Nanobody designs against Coil containing protein

The target is Coil containing protein, possibly a single domain of it: MKDQHKKIKGYRDLTQAEIDAMNAVKDEGERLRLLIEEMRENEELDQRWISIAEAHLQQGIMAAVRSVAKPDSF

The starting nanobody, numbered sequentially along its chain: QVQLQESGGGLVQPGGSLRLSCAASGSPLSKYMAGWYRQPPGKQREWVATITSNGTVGYADSVKGRFAISRDNAKNTVYLQMNDLKPEDTAVYYCNAEKITSNSWGQGTQVTVSS

Here is the predicted structure of the unmutated complex.
């Protein structure tokens, strides 16, 4: 593996286990994005609630990723 | 109720390619969010790729750029083109068809990547 993970302000070096966990969470987020897109194609569903769900899921995935990364600052 | 049958698995050397097929019957696959999952030896089943009913695709990070999902509605079949295969891609691959109210799975096809 190349030593290409430059430190970004607020972030520490990550273990491989932490990288794997973050990628697993991101994969679940991507699958959820596709589910939301599928729901949007169903015009019988309430599109306003779908948009609200999308916003909350995006925020939840971001928070879950941060829980693994434990950035040095907020 | 849609029924799914995978095929195309096998033994391949690292760097090689395989194309998995998932033939659907009982319902048009175009009405589903279709996808591929895999279960590596001793591990839990993990998501690989999905194609929505309108053709939007997404991939797990570990396969991005190497795998491509597609669907042929005339053949009622979804495909997974797997290129640049690695030993960690070894798994039983499952086809999936999903609606909000139902979730259908094939029986799986074994992919083994070994020298």
């Amino acid at each position: 593996m190349k030593d290409q993970h430059k430190k970004i302000k607020g972030y520490r070096d990550l273990t491989q286990a932490e990288i794997d966990a973050m990628n697993a969470v991101k994969d679940e987020g991507e699958r959820l994005r596709l589910l939301i897109e599928e729901m949007r194609e169903n015009e019988e569903l309430d599109q306003r609630w779908i948009s609200i769900a999308e916003a909350h899921l995006q925020q939840g995935i971001m928070a879950a990723v941060r829980s693994v990364a434990k950035p040095d600052s907020f | 109720q849609v029924q799914l049958q995978e095929s195309g698995g096998g033994l391949v050397q690292p760097g090689g390619s395989l194309r998995l097929s998932c033939a659907a019957s009982g319902s048009p696959l175009s009405k589903y969010m279709a996808g591929w999952y895999r279960q590596p030896p001793g591990k839990q089943r993990e998501w690989v790729a999905t194609i929505t009913s309108n053709g939007t695709v997404g991939y797990a990070d570990s396969v991005k750029g190497r795998f491509a999902i597609s669907r042929d509605n005339a053949k009622n079949t979804v495909y997974l083109q797997m290129n640049d295969l690695k030993p960690e891609d070894t798994a039983v691959y499952y086809c999936n068809a999903e609606k909000i109210t139902s979730n259908s799975w094939g029986q799986g096809t074994q992919v083994t990547v070994s020298s």

All structures and outcomes here are computed predictions, and none comes from an experiment.

The first design makes Y32R in CDR1 and S53M in CDR2 of the nanobody. Y32 only grazes the target's E38, while S53 hydrogen-bonds to that glutamate through both backbone and side chain. The pair is expected to hurt, and the starting sequence remains the running best. No reliable pose emerges, though methionine cannot supply the serine's hydroxyl bond, which may contribute.

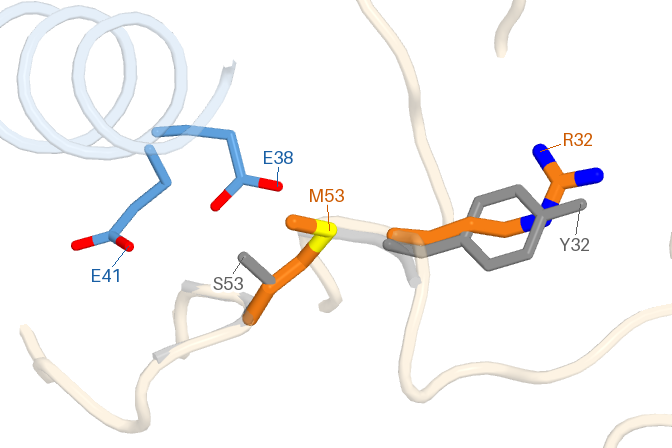
S53M and Y32R near the target's E38 and E41, with old side chains in gray, new ones in orange and target residues in blue. Here and below, any dashes link polar atoms that lie close in one sampled model; some don't hold up in repeat predictions, and the text doesn't count them.

N54F and G58Y both lie in CDR2. N54 rests against the target's E41 and hydrogen-bonds to it, and G58 brushes the target's E30, R33 and L34. These substitutions are expected to hurt badly and are dropped. The model cannot place the binder with confidence. Phenylalanine removes a polar partner for E41, and tyrosine may be too bulky where there was no side chain.

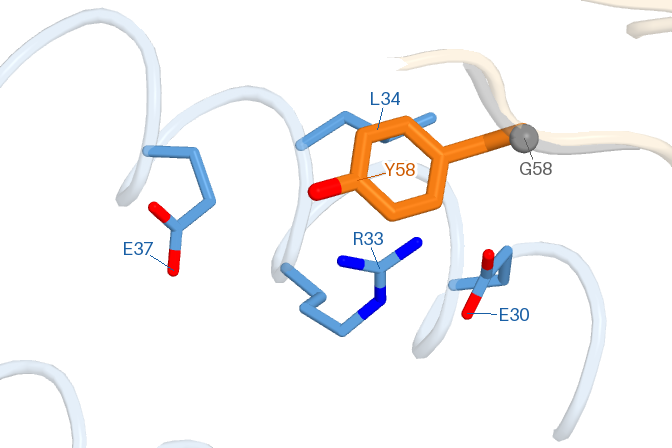
G58Y, laid onto the earlier pose, with the target's E30, R33, L34 and E37.

S53R and N54K replace the two CDR2 residues that hydrogen-bond to the target's E38 and E41, respectively. This is expected to help, and the design becomes the running best. R53 forms a salt bridge with E38, lies against both glutamates, bonds to both through its backbone and also bonds to the backbone of E41. K54 packs against E41 and makes a backbone hydrogen bond to it. The binder's T52 leaves the target's L34 for E37 and E38 and gains a hydrogen bond to E41, while the binder's M33 and W47 lose the target's L35 and L34, respectively. Long, positive side chains probably suit this acidic end of the helix, though the two share the credit.

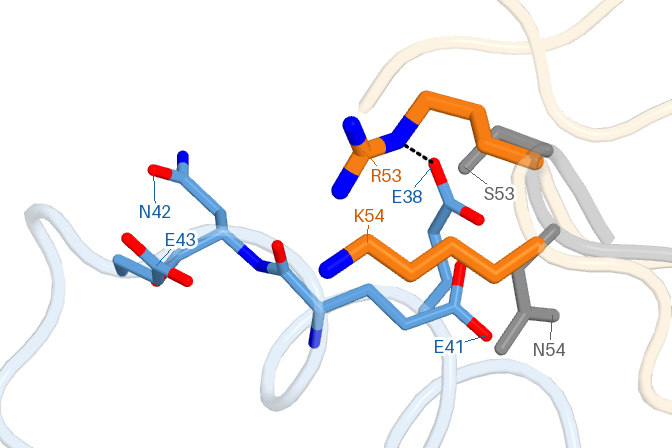
S53R and N54K with the target's E38, E41, N42 and E43.

The next design combines A34V in CDR1 with E98L and T101G in CDR3. None of the old residues touches the target steadily. The trio is expected to help and joins R53 and K54 in the running best. L98 lightly touches the target's L35 and the binder's M33 regains its contact with that leucine, while V34 and G101 make no steady contact. Replacing an acid with a hydrophobic residue beside L35 may be useful, but no substitution is isolated.

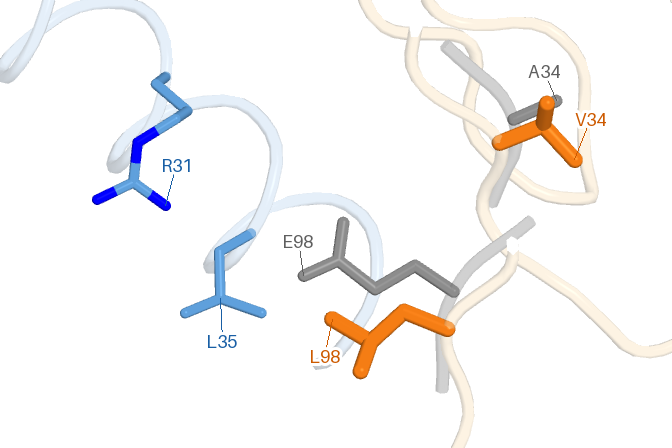
E98L and A34V with the target's R31 and L35.

G58L and Y59T in CDR2 come with I100N in CDR3. G58 skims the target's E30, R33 and L34, Y59 its E30, and I100 its N42. Together they are expected to hurt a great deal and are not kept. The pose shifts: L58 sits against the target's L34 and E37, T59 has no steady contact, and N100 makes a backbone hydrogen bond to E38. The binder's K54 gains a salt bridge with the target's E43, but its M33, W47 and T52 lose the target's L35, D27 and E37, respectively. Making room for leucine may push the binder out of a better arrangement.

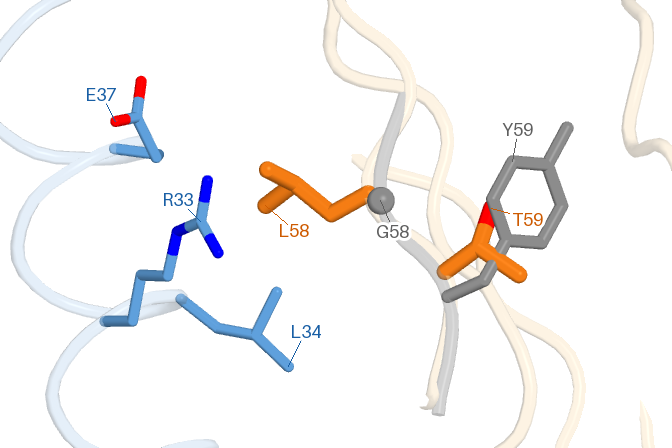
G58L and Y59T, with the old binder laid onto the new pose, near the target's R33, L34 and E37.

T56D and G58D put two aspartates into CDR2, where T56 leans on the target's E37 and G58 lies close to its E30, R33 and L34. The change is expected to hurt severely, so the running best stands. There is no dependable pose to inspect. Repulsion from E30 and E37 is plausible, as is crowding at position 58.

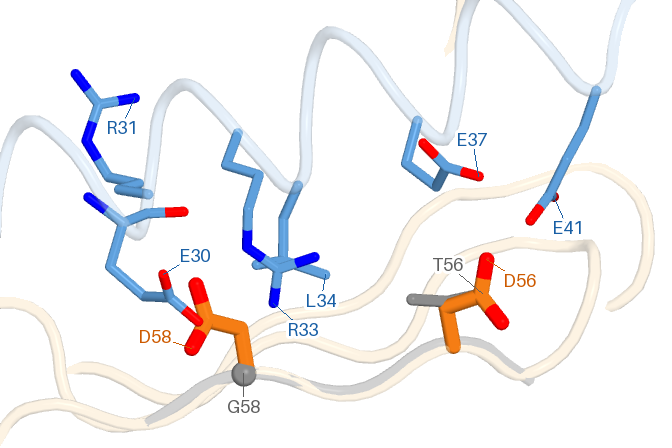
T56D and G58D, laid onto the earlier pose, with target residues including E30, R33, L34 and E37.

M33I in CDR1 is paired with R53S, a return to the starting serine. M33 packs against the target's L35 and E38, and R53 holds E38 in a salt bridge while also gripping E41. Both are left behind, as the pair is expected to hurt. I33 reaches E38 but not L35, and S53 hydrogen-bonds to both glutamates without the salt bridge or the packing. The shorter side chains seem to give up more than is recovered by the binder's W47 touching the target's L34 again.

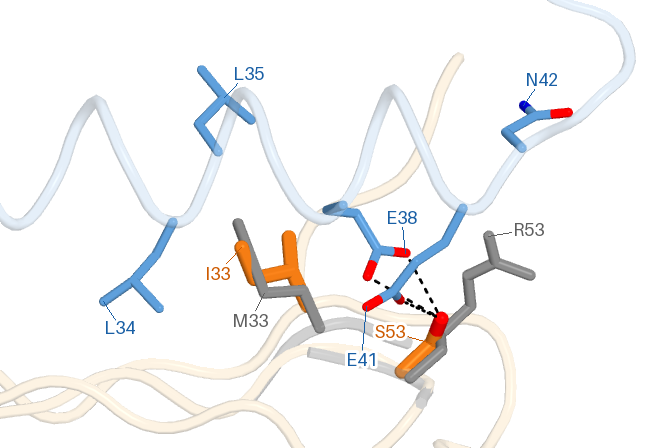
R53S and M33I with the target's L34, L35, E38, E41 and N42.

Another design joins G58L with Y59K, at two CDR2 positions that lightly touch the target's E30, with G58 also near its R33 and L34. It is expected to hurt greatly and is set aside. No convincing pose results. Lysine could in principle complement E30, but that does not rescue the design, perhaps because position 58 has little room.

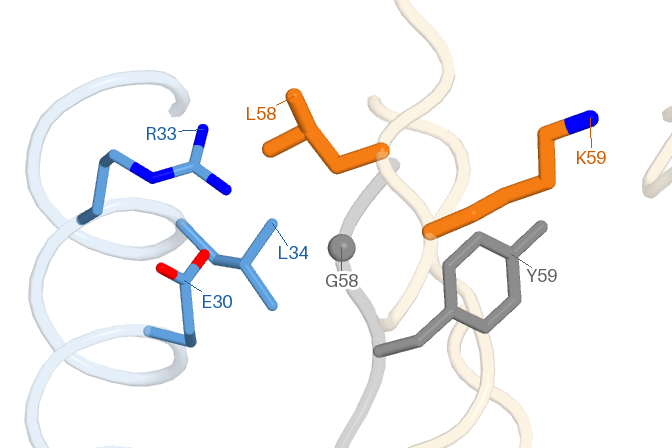
G58L and Y59K with the target's E30, R33 and L34.

T50L, T56S and G58P all alter CDR2. T50 rests on the target's L34, T56 on its E37, and G58 grazes its E30, R33 and L34. The three are expected to hurt heavily, and none is retained. With the pose uncertain, contacts offer no explanation, though proline would restrict a backbone that glycine leaves flexible.

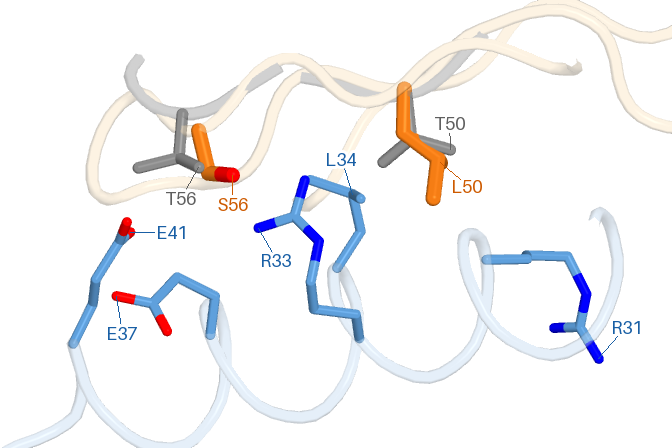
T56S and T50L, laid onto the earlier pose, with target residues including L34, E37 and E41.

K54E reverses a charge that lies against the target's E41, and Y59I replaces a CDR2 tyrosine that just reaches its E30. This design is expected to hurt, leaving the running best in place. E54 keeps the packing and backbone hydrogen bond but brings a negative charge close to E41, while I59 still brushes E30. Repulsion between the glutamates is the likeliest cause.

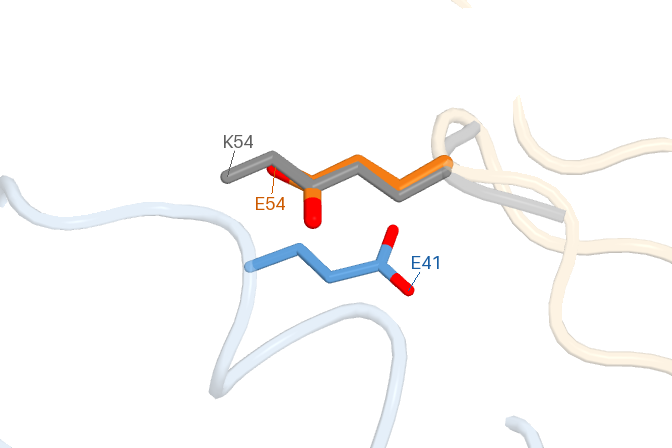
K54E with the target's E41.

R53G removes the side chain that bridges to the target's E38 and lies along E41, and T56Y enlarges the residue on its E37. The combination is expected to hurt and is discarded. G53 keeps only the backbone hydrogen bonds to the two glutamates, and Y56 packs against E37 as threonine does. The loss probably reflects the missing arginine side chain.

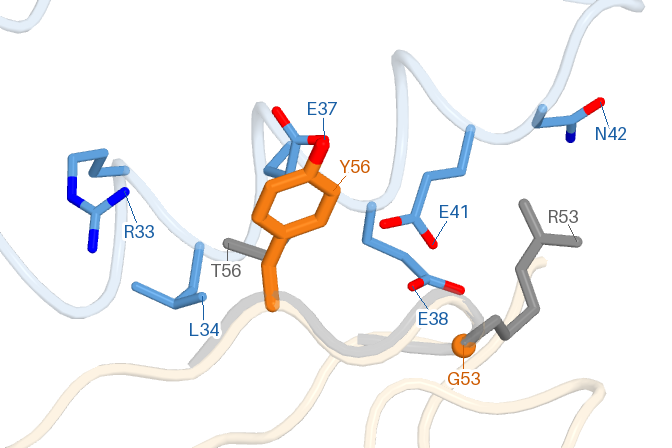
R53G and T56Y with target residues including E37, E38 and E41.

Y32A and Y59K replace two binder tyrosines with only glancing contacts, to the target's E38 and E30, respectively. Losing them is expected to hurt, so both tyrosines stay. A32 and K59 make the same faint contacts, which leaves the result unexplained. The penalty is smaller than when Y59K accompanies G58L, adding to the suspicion about position 58.

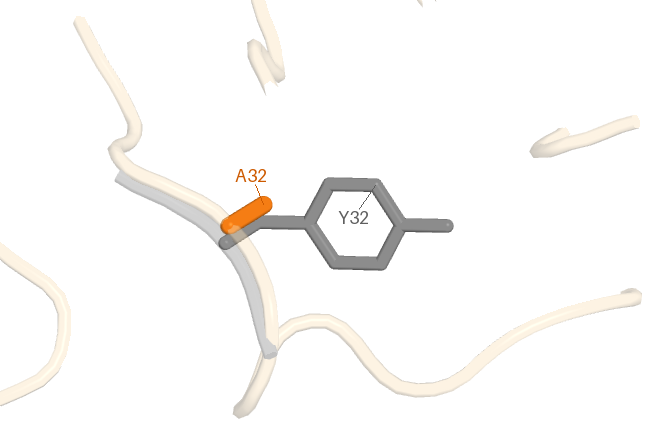
Y32A, with no target residue close enough to be drawn.

T50P and T56V exchange the CDR2 threonines that sit on the target's L34 and E37, respectively. The exchange is expected to hurt and is not adopted. P50 still touches L34, V56 touches both L34 and E37, and the binder's M33 also reaches L34. These added contacts do not account for the decline, but proline may strain the strand leading into the loop.

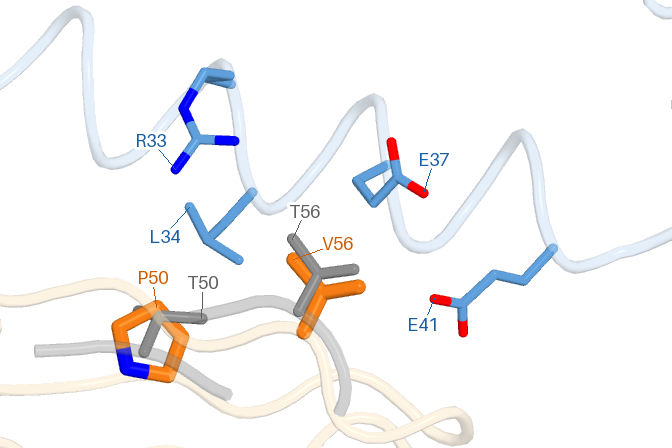
T56V and T50P with the target's R33, L34, E37 and E41.

R53T is tried alongside T56Y, replacing the binder's salt bridge partner for the target's E38 and its threonine on E37. The two are expected to hurt, and the running best is unchanged. T53 keeps the backbone bonds to E38 and E41 and adds a side-chain hydrogen bond to E38, while Y56 stays on E37. As with serine, a hydroxyl appears to be a poor replacement for arginine's charge and reach.

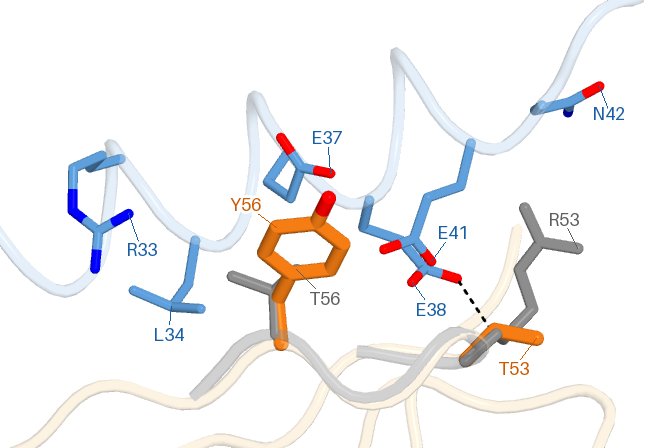
R53T and T56Y with target residues including E37, E38 and E41.

T52F and G58A in CDR2 are combined with I100L in CDR3. T52 nestles against the target's E37, E38 and E41 and hydrogen-bonds to E41. G58 skims the target's E30, R33 and L34, and I100 its N42. The set is expected to hurt sharply and is dropped. No trustworthy pose is found. A phenyl ring probably fits poorly among three glutamates, and even alanine may crowd position 58.

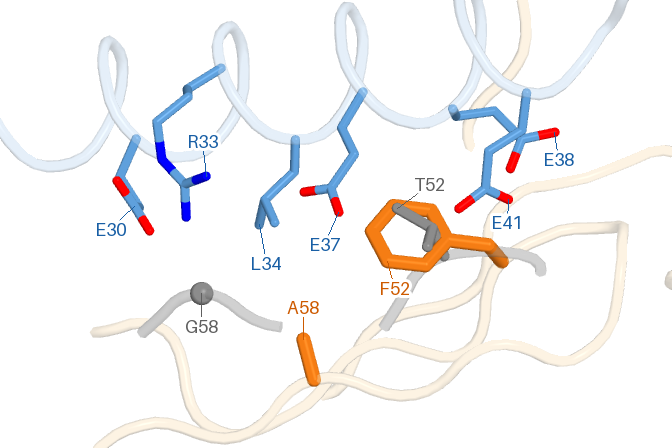
T52F and G58A with target residues including L34, E37, E38 and E41.

T56W and V57G in CDR2 come with L98K in CDR3. T56 lies on the target's E37, V57 grazes its R33 and L34, and L98 its L35. These are expected to hurt substantially and go no further. W56 packs against E37 and hydrogen-bonds to it, and G57 keeps the faint contacts, but K98 sits near the target's positively charged R31. That repulsion, perhaps with a looser CDR2 backbone, may outweigh the new bond.

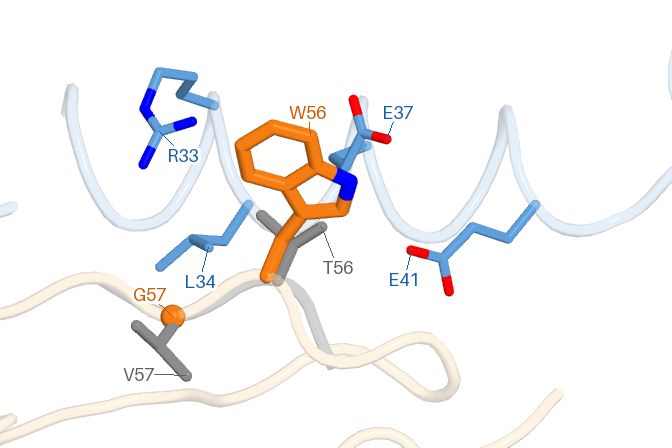
T56W and V57G with the target's R33, L34, E37 and E41.

Y32K changes a CDR1 residue at the fringe of the target's E38, and T52Y changes the threonine tucked against E37, E38 and E41. The design is expected to hurt badly, so neither substitution is kept. Its placement is unresolved. Tyrosine retains a hydroxyl but carries it on a large ring, suggesting that size matters at position 52.

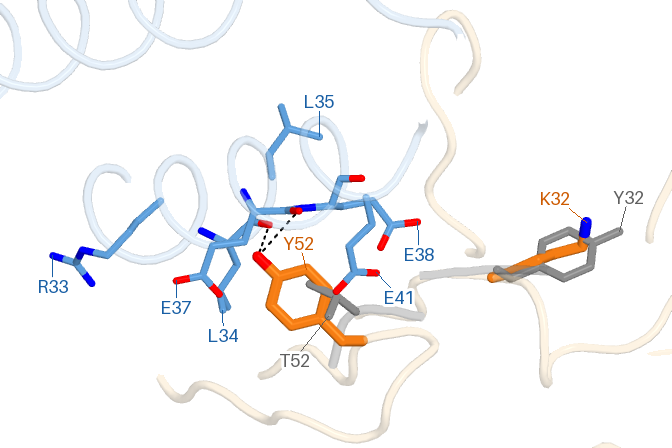
T52Y and Y32K with target residues including E37, E38 and E41.

R53L and L98Y replace the arginine spanning the target's E38 and E41 and the leucine just touching its L35. They are expected to hurt by a wide margin and are discarded. L53 keeps packing and a backbone bond with E38 but loses the salt bridge and its hold on E41, and the binder's T52 comes off the target's E37. Y98 still only brushes L35. A purely hydrophobic side chain at 53 seems ill suited to this acidic patch.

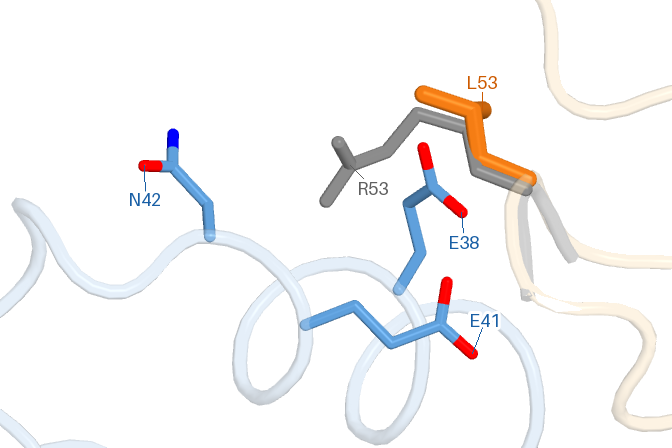
R53L with the target's E38, E41 and N42.

T52Y, R53K and T56R alter three CDR2 residues facing the target's glutamates: T52 touches E37, E38 and E41, R53 bridges to E38 and holds E41, and T56 rests on E37. This too is expected to hurt severely, and the running best holds. The model settles on no clear pose. Extra positive charge does not save a design with a ring at 52, and lysine at 53 cannot be judged separately.

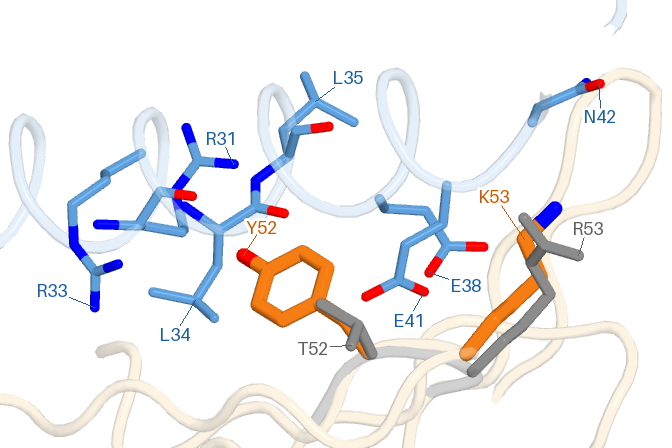
T52Y and R53K, laid onto the earlier pose, with target residues including L34, E38 and E41.

The best design overall carries A34V, S53R, N54K, E98L and T101G. It is predicted to bind far better than the start, with moderate confidence in its interface: QVQLQESGGGLVQPGGSLRLSCAASGSPLSKYMVGWYRQPPGKQREWVATITRKGTVGYADSVKGRFAISRDNAKNTVYLQMNDLKPEDTAVYYCNALKIGSNSWGQGTQVTVSS

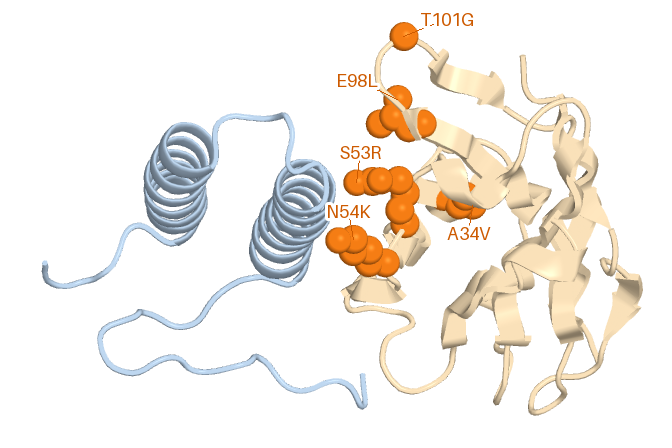
The whole final complex, with the target in pale blue, the binder in pale orange and side chains that differ from the start as orange spheres.

The predictions favor a binder that follows the target's helix from D27 to E41 and meets its glutamate-rich end with CDR2. There they favor arginine at 53 for the salt bridge to E38 and the hold on E41, lysine at 54 beside E41, and small, polar threonines at 52 and 56. In the middle, the binder's T50 covers the target's L34 and its M33 covers L35 and E38, with L98 nearby. At the other end, the framework's W47 lies on the target's D27, E30 and R31, its Y37 touches R31, and its D61 makes a backbone hydrogen bond to D27.

The predictions also favor keeping glycine at 58 and threonine at 52, since every design that changes either fares far worse. They argue against acids facing E37 or E41, a positive charge at 98 near R31, and short or purely hydrophobic residues at 53. Every design carries several substitutions, so these preferences for single positions remain inferences.